Q: What surface of the target does this binder cover?

A: A patch of helices, strands and loops on deoxyribose-phosphate aldolase from the Bacteroidota/Chlorobiota group, where arginines lie among aromatic and small side chains.

Q: Here is the target sequence: MLDSARTAAGADVLAGGARVSFTFRGERFRLRHRADGGFSYARLSRDSLGRRVEDVLTSSGTLRRRIDGRSASLDSAARRRIETAVNSVAYFALLPFPLGDPAVQPRYAGTDTLRGTPYHRIAVRFRQQGGGRDWQDRFLYWFDQRDFSMDYLAYAYGLGKGEDYGTRFRDAFNVRRVGGVRFADYRNYTLPDSLPPDQLARYGRLFDADSLRRVSTVALDSVRVE

And here is the starting minibinder, 93 residues long: MPFFDQEVIKEFEQMGPKKLLKAAKNFKKQFQDLVEEYKDDGGNRNFYLLFVEMADLFSQLVKAIEDGDSKEFEKLIKKIRKVYRKIFILKYH

Predicted starting complex, target first:
Amino acid sequence: MLDSARTAAGADVLAGGARVSFTFRGERFRLRHRADGGFSYARLSRDSLGRRVEDVLTSSGTLRRRIDGRSASLDSAARRRIETAVNSVAYFALLPFPLGDPAVQPRYAGTDTLRGTPYHRIAVRFRQQGGGRDWQDRFLYWFDQRDFSMDYLAYAYGLGKGEDYGTRFRDAFNVRRVGGVRFADYRNYTLPDSLPPDQLARYGRLFDADSLRRVSTVALDSVRVE
Amino acid sequence: MPFFDQEVIKEFEQMGPKKLLKAAKNFKKQFQDLVEEYKDDGGNRNFYLLFVEMADLFSQLVKAIEDGDSKEFEKLIKKIRKVYRKIFILKYH
């Protein structure tokens, strides 16, 4: 099932080395994967003095910051924060492509009907080895039973890291294809008290009941695939 | 969106008064611009509210720097860090 969903979303284009770029909340991202499993994710931004900041995260785990083209040091807390930010943006932007990663541990979580449409649910955890800094995050995905479109997801973040815990439910919209790759924007929801990480499935019933609180709109602008 | 973390705070501590004032004014303007950008975005109203709060905090920070009020400066930096953490979580989650 995941292979069908990934293929339908253009996984072969991304695995073939296509270069993806987009603007997310005013910052430019450039993402590339290689056939050997390597990747390079760049975030381009500006600091308070107008200096150009480039953060590059590679599959080796190296994070490099440059300011106006010159290398800059980062303390460990800043490094962790930037790694999480860049990985998070890349992960959600390229879904469901990242679900093919060797660290992904999928589990079939049954069926669910949301807003009259039947879905297959896949719960995802990550192996610690190869799962990145946020390997303890937990995800639940809804794939349309007919065409395998990934229309919804729920997830828990901050688990086991001494950070603020939270959960989200996301509803895909503005689904489009660019260069043979599927992209979506999301309506982003939560609950005031969140949910336990093993109860993410409850988001489906709560969404149908219109009982969720809107948090934000997650959108990708100026998407290019080259 | 302005990047305000521990590295920026360390830079602030090393700046002379003229550079510090310029940086604070740049942050103030950037958040004021974000307020205008988000004011009619109903789907991102939580960002709007946080940007309004940040624009106000940086306005106060500029004044604290101009007045040489180091106690007020330190108090405002702590508030700015807390609001920035909320913005960071909201941006990526």

How should I read the comparisons?

A: Structures and binding effects alike are model predictions, so experiments might disagree. Each variant mutates the template, the best binder so far, and is compared with it.

Q: Does Glu7→Arg leave the binder's affinity intact?

A: Yes, predicted affinity is intact. Glu7, in the binder's first helix, sits near the similarly charged target Asp75. Arginine instead lies near target Arg51 and Arg65, perhaps trading one repulsion for another.

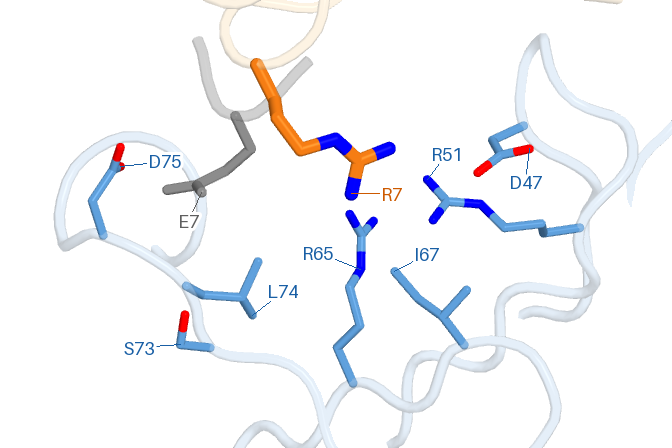
Glu7→Arg, with the old side chain gray, the new one orange, and target residues including Arg51, Arg65 and Asp75 blue. These views use one predicted model apiece and draw its polar contacts as dashes; the text counts only contacts that most of the models share.

Q: How does Glu7→Gly with Tyr92→Ile fare?

A: About equally, in the prediction. Glycine makes no lasting contact. Tyr92, in the binder's fourth helix, rests against target Phe24, Ala85 and Val89 and hydrogen-bonds to Arg43. Isoleucine touches only target Ala85 and Ser88, suggesting the ring is dispensable.

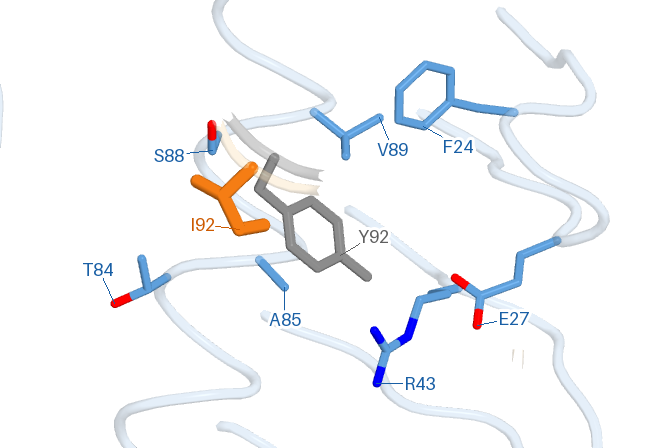
Tyr92→Ile beside target Phe24, Arg43, Ala85, Ser88 and Val89.

Q: Is Tyr92→His with His93→Thr likely to reinforce the interaction?

A: No, it is predicted to undermine it severely. The binder's terminal His93 ordinarily lies against target Tyr155 and Tyr157, its backbone hydrogen-bonding to Arg168, Arg170 and Asn188. The variant cannot be placed reliably on the target, so its contacts offer no explanation, and neither mutation can be blamed alone.

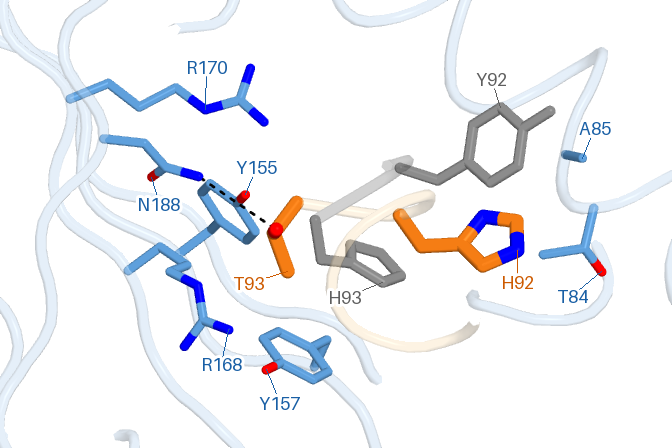
Tyr92→His and His93→Thr with target Ala85, Tyr155, Tyr157 and Arg170.

Q: Should I expect Tyr92→Trp with His93→Asn to change binding?

A: Yes, expect a change for the worse. Tryptophan keeps tyrosine's packing but loses the hydrogen bond to target Arg43. Asparagine keeps the backbone bonds but loses histidine's side-chain contacts with target Tyr155. Since the isoleucine variant manages without Arg43, losing histidine seems the likelier cause, though tryptophan's bulk could contribute.

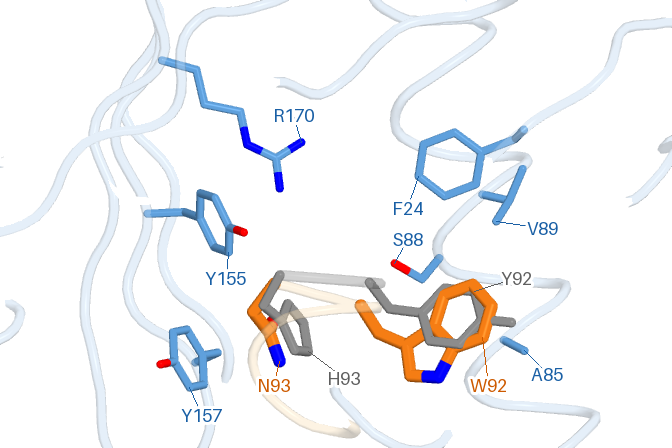
Tyr92→Trp and His93→Asn with target Phe24, Val89, Tyr155 and Tyr157.

Q: Is Phe3→Gln with Glu7→Ile better, worse or the same?

A: The same, as modelled. Phe3, in the binder's opening loop, has no stable partner, whereas glutamine hydrogen-bonds to target Glu27 and touches Asp47. Isoleucine only grazes the target. Losses elsewhere, including binder His93's packing against target Tyr155, may offset the gains.

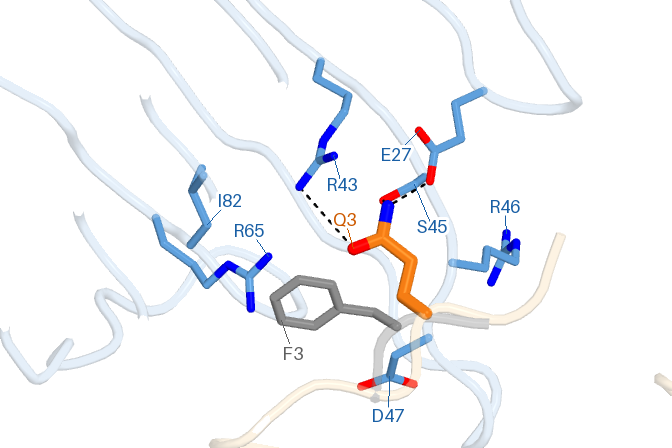
Phe3→Gln near target Glu27 and Asp47.

Q: Does Glu7→Gln leave binding unchanged?

A: Yes, computed binding is unchanged. The neutral amide removes the like charge near target Asp75 and just brushes Arg65, Ser73 and Leu74, so that repulsion probably costs little.

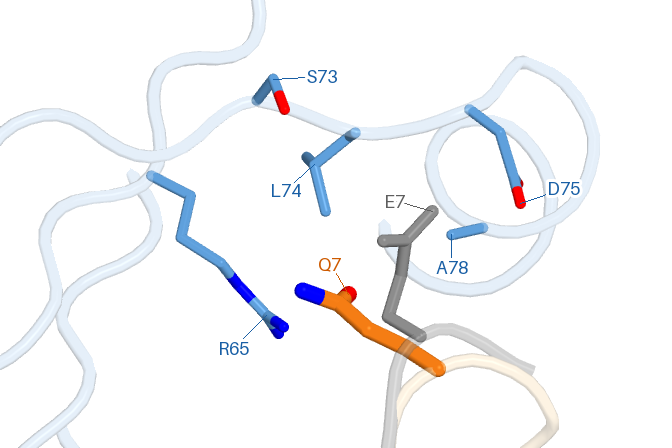
Glu7→Gln near target Arg65, Ser73, Leu74 and Asp75.

Q: Does affinity stay intact with Gln30→Phe?

A: Yes, predicted affinity holds. Gln30, in the binder's second helix, skims target Asp47 and Ser48, and the ring finds no steady partner on this polar stretch.

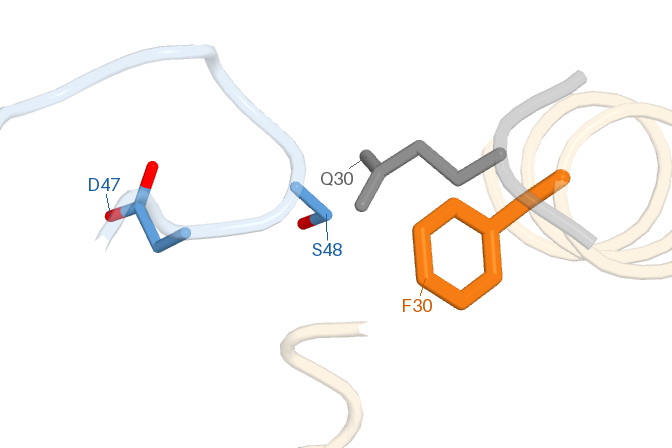
Gln30→Phe near target Asp47 and Ser48.

Q: How does Asn46→Ser fare against the template?

A: It is predicted to fare about equally. Asn46, in the binder's third helix, hydrogen-bonds to the backbone of target Val215. The shorter serine rests against that valine instead.

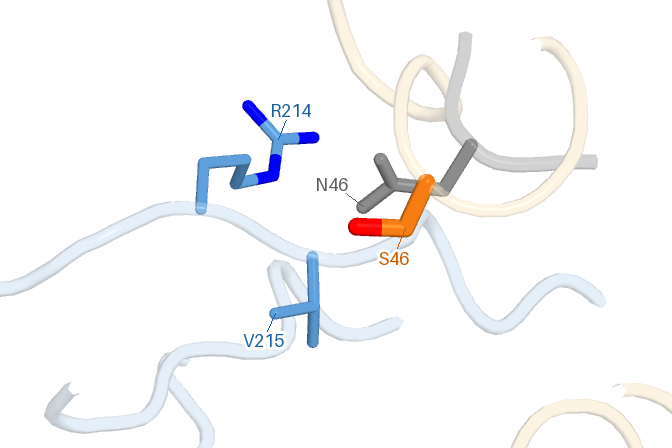
Asn46→Ser beside target Arg214 and Val215.

Q: Is Phe3→Trp likely to strengthen the interaction?

A: No, the modelled interaction stays as it is. Like phenylalanine, the larger ring makes no persistent target contact.

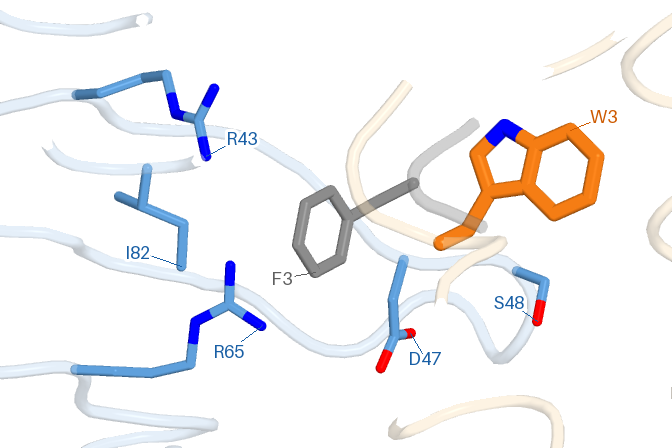
Phe3→Trp near target Arg43, Asp47 and Ser48.

Q: Should I expect Asn46→Asp to preserve binding or change it?

A: Expect it to be preserved. The hydrogen bond to target Val215 gives way to a salt bridge with Arg213, apparently an even exchange.

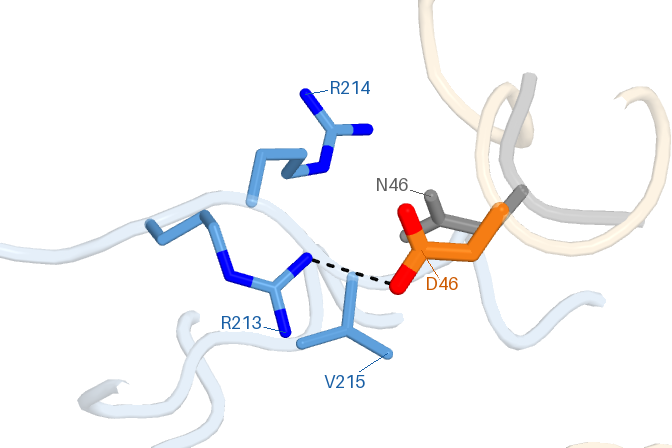
Asn46→Asp beside target Arg213 and Val215.

Q: Is Asn44→Glu together with Asn46→Asp better, worse or the same?

A: The same, by prediction. In a binder loop, Glu44 keeps asparagine's bond to the backbone of target Thr217 and adds a salt bridge with Arg25, while binder Asp46 again pairs with target Arg213. Binder Gly43 loses its backbone bond to target Thr217, which may cancel any benefit.

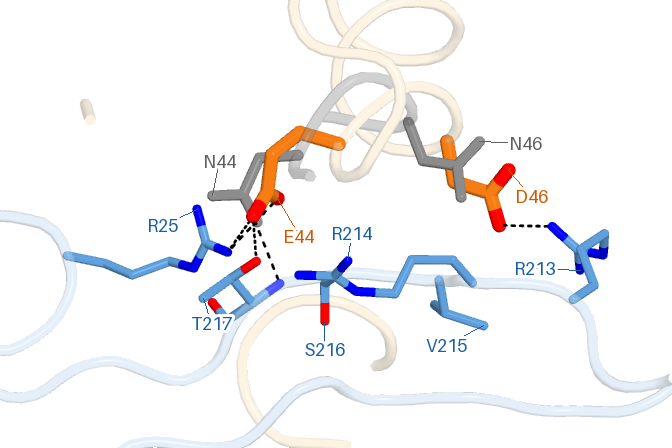
Asn44→Glu and Asn46→Asp with target Arg25, Arg213 and Thr217.

Q: Does Tyr92→Val leave binding as it is?

A: Yes, predicted binding is unchanged. Valine gives up target Phe24, Arg43 and Val89 but keeps the contact with Ala85 and the backbone bond to Ser88. A small hydrophobic side chain seems sufficient. The starting design remains the template.

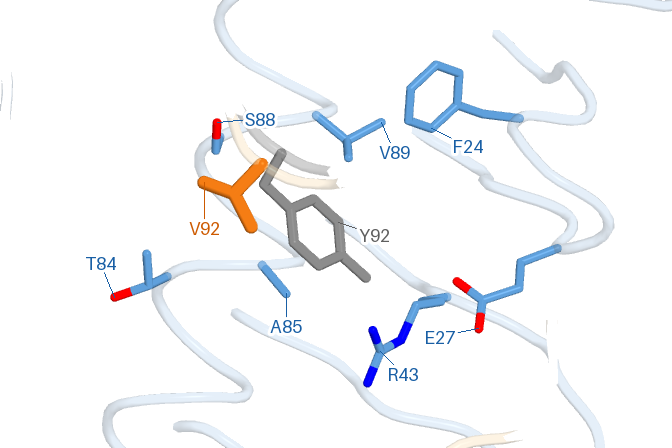
Tyr92→Val beside target Phe24, Ala85 and Ser88.

Q: Does Phe12→Leu with Tyr84→Glu leave affinity intact?

A: No, predicted affinity actually increases, and this becomes the template. Binder position 12 has no steady target contact before or after. Tyr84, in the fourth helix, has none either, but glutamate forms a salt bridge with target Arg81. Elsewhere, binder Phe3 gains backbone bonds to target Arg46 and Ser48. The charge pair is a plausible cause, but neither mutation appears alone.

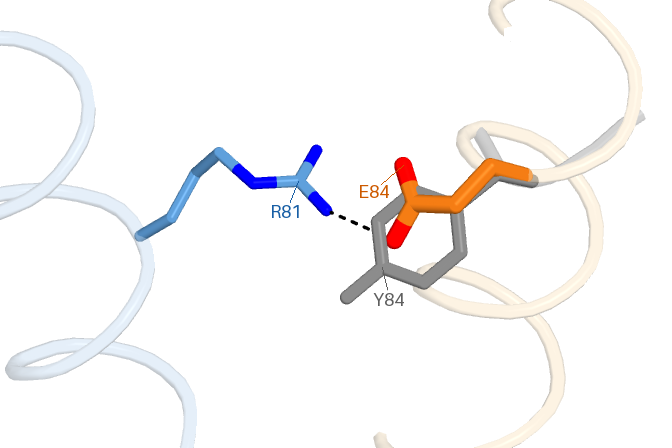
Tyr84→Glu beside target Arg81.

Q: How does Val8→Glu with Gly43→Leu fare against this template?

A: It fares worse in the prediction. Val8, in the binder's first helix, nestles against target Asp47 and Leu49. Glutamate hydrogen-bonds to target Ser48 but brings negative charge beside Asp47. Leucine loses glycine's backbone bond to target Thr217, and binder Phe3's backbone bonds disappear too. Either mutation could be responsible.

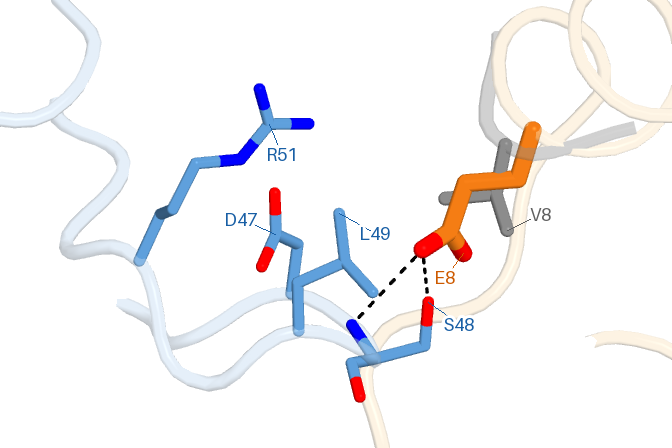
Val8→Glu near target Asp47, Ser48 and Leu49.

Q: Is Pro2→Ile with Gln6→Glu likely to reinforce binding?

A: No, it is expected to leave it as is. Proline only brushes target Arg46 and Ser48, and glutamine target Arg81, so there may be little to lose. Neither replacement holds a contact.

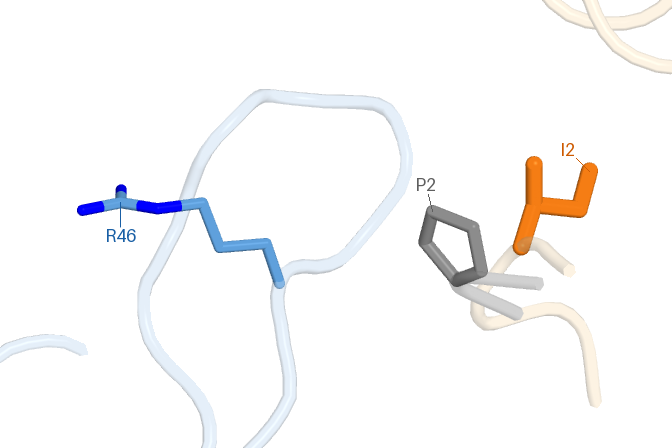
Pro2→Ile near target Arg46.

Q: Should I expect Phe88→Trp to leave binding intact or alter it?

A: Expect it to stay intact. Phe88, in the binder's fourth helix, lies against target Arg81 and Ala85. Tryptophan keeps both and also reaches target Thr84, without evident benefit.

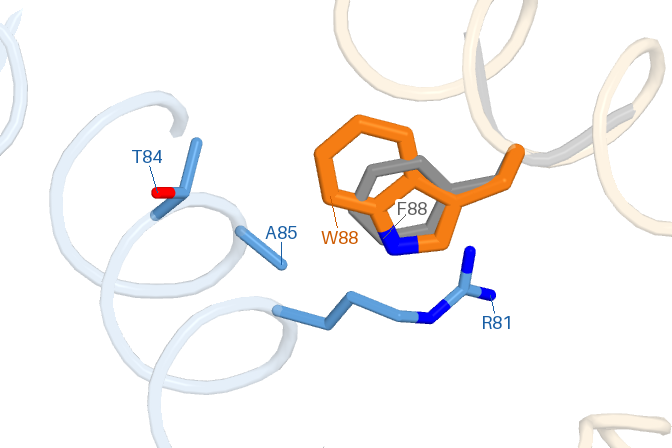
Phe88→Trp beside target Arg81, Thr84 and Ala85.

Q: Is Phe88→Tyr better than the template, worse or the same?

A: The same, as computed. Tyrosine still leans on target Arg81 and hydrogen-bonds to its backbone, but no longer packs against Ala85. These aromatic rings appear interchangeable here.

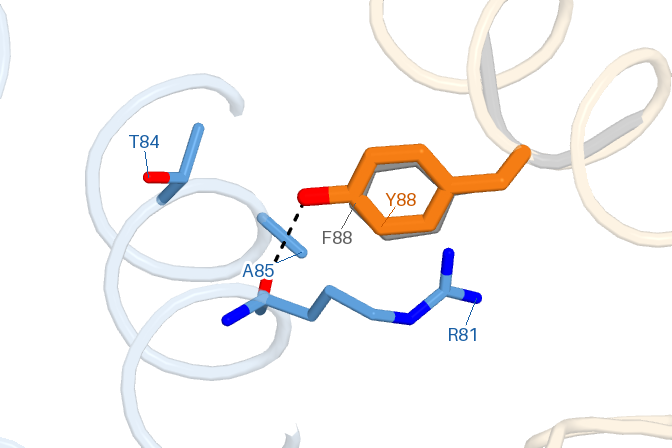
Phe88→Tyr beside target Arg81, Thr84 and Ala85.

Q: Does Phe3→Leu leave binding unchanged?

A: No, predicted binding goes up, and the mutation is kept. Phenylalanine offers only backbone bonds to target Arg46 and Ser48. Leucine retains them and tucks against target Ser45, Asp47 and Val53, suggesting its branched shape fits better than a ring. Binder His93 also regains its packing against target Tyr155.

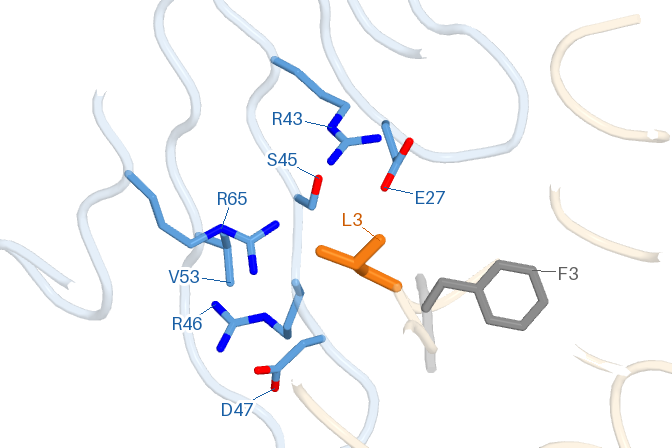
Phe3→Leu with target Ser45, Arg46, Asp47 and Val53.

Q: Which design is best overall?

A: The one carrying Phe3→Leu, Phe12→Leu and Tyr84→Glu. It is predicted to bind far better than the start, with a confidently modelled interface. Its sequence is: MPLFDQEVIKELEQMGPKKLLKAAKNFKKQFQDLVEEYKDDGGNRNFYLLFVEMADLFSQLVKAIEDGDSKEFEKLIKKIRKVERKIFILKYH

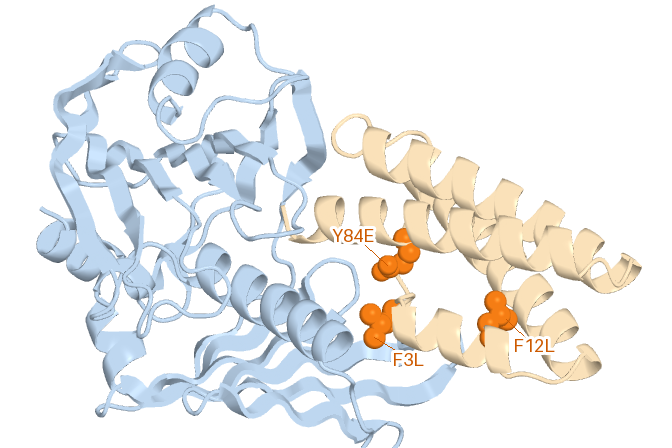
The final complex, with the target pale blue, the binder pale orange, and binder Leu3, Leu12 and Glu84 as orange spheres.

Q: What does this target want from a binder?

A: The predictions favor leucine at binder position 3, packed against the target's strands with its backbone bonded to target Arg46 and Ser48, and valine at 8 against target Leu49. They favor glutamate at 84 facing target Arg81, seen only alongside leucine at 12. Phenylalanine, tyrosine or tryptophan serves at 88, tyrosine or a smaller branched hydrophobic residue at 92, and histidine is worth keeping at 93 against target Tyr155 and Tyr157.

They disfavor replacing binder Tyr92 and His93 together, and combining an acid at 8, beside target Asp47, with leucine in place of binder Gly43. Binder positions 7, 30, 44 and 46 tolerate the substitutions described, but even added salt bridges from 44 and 46 bring no predicted gain.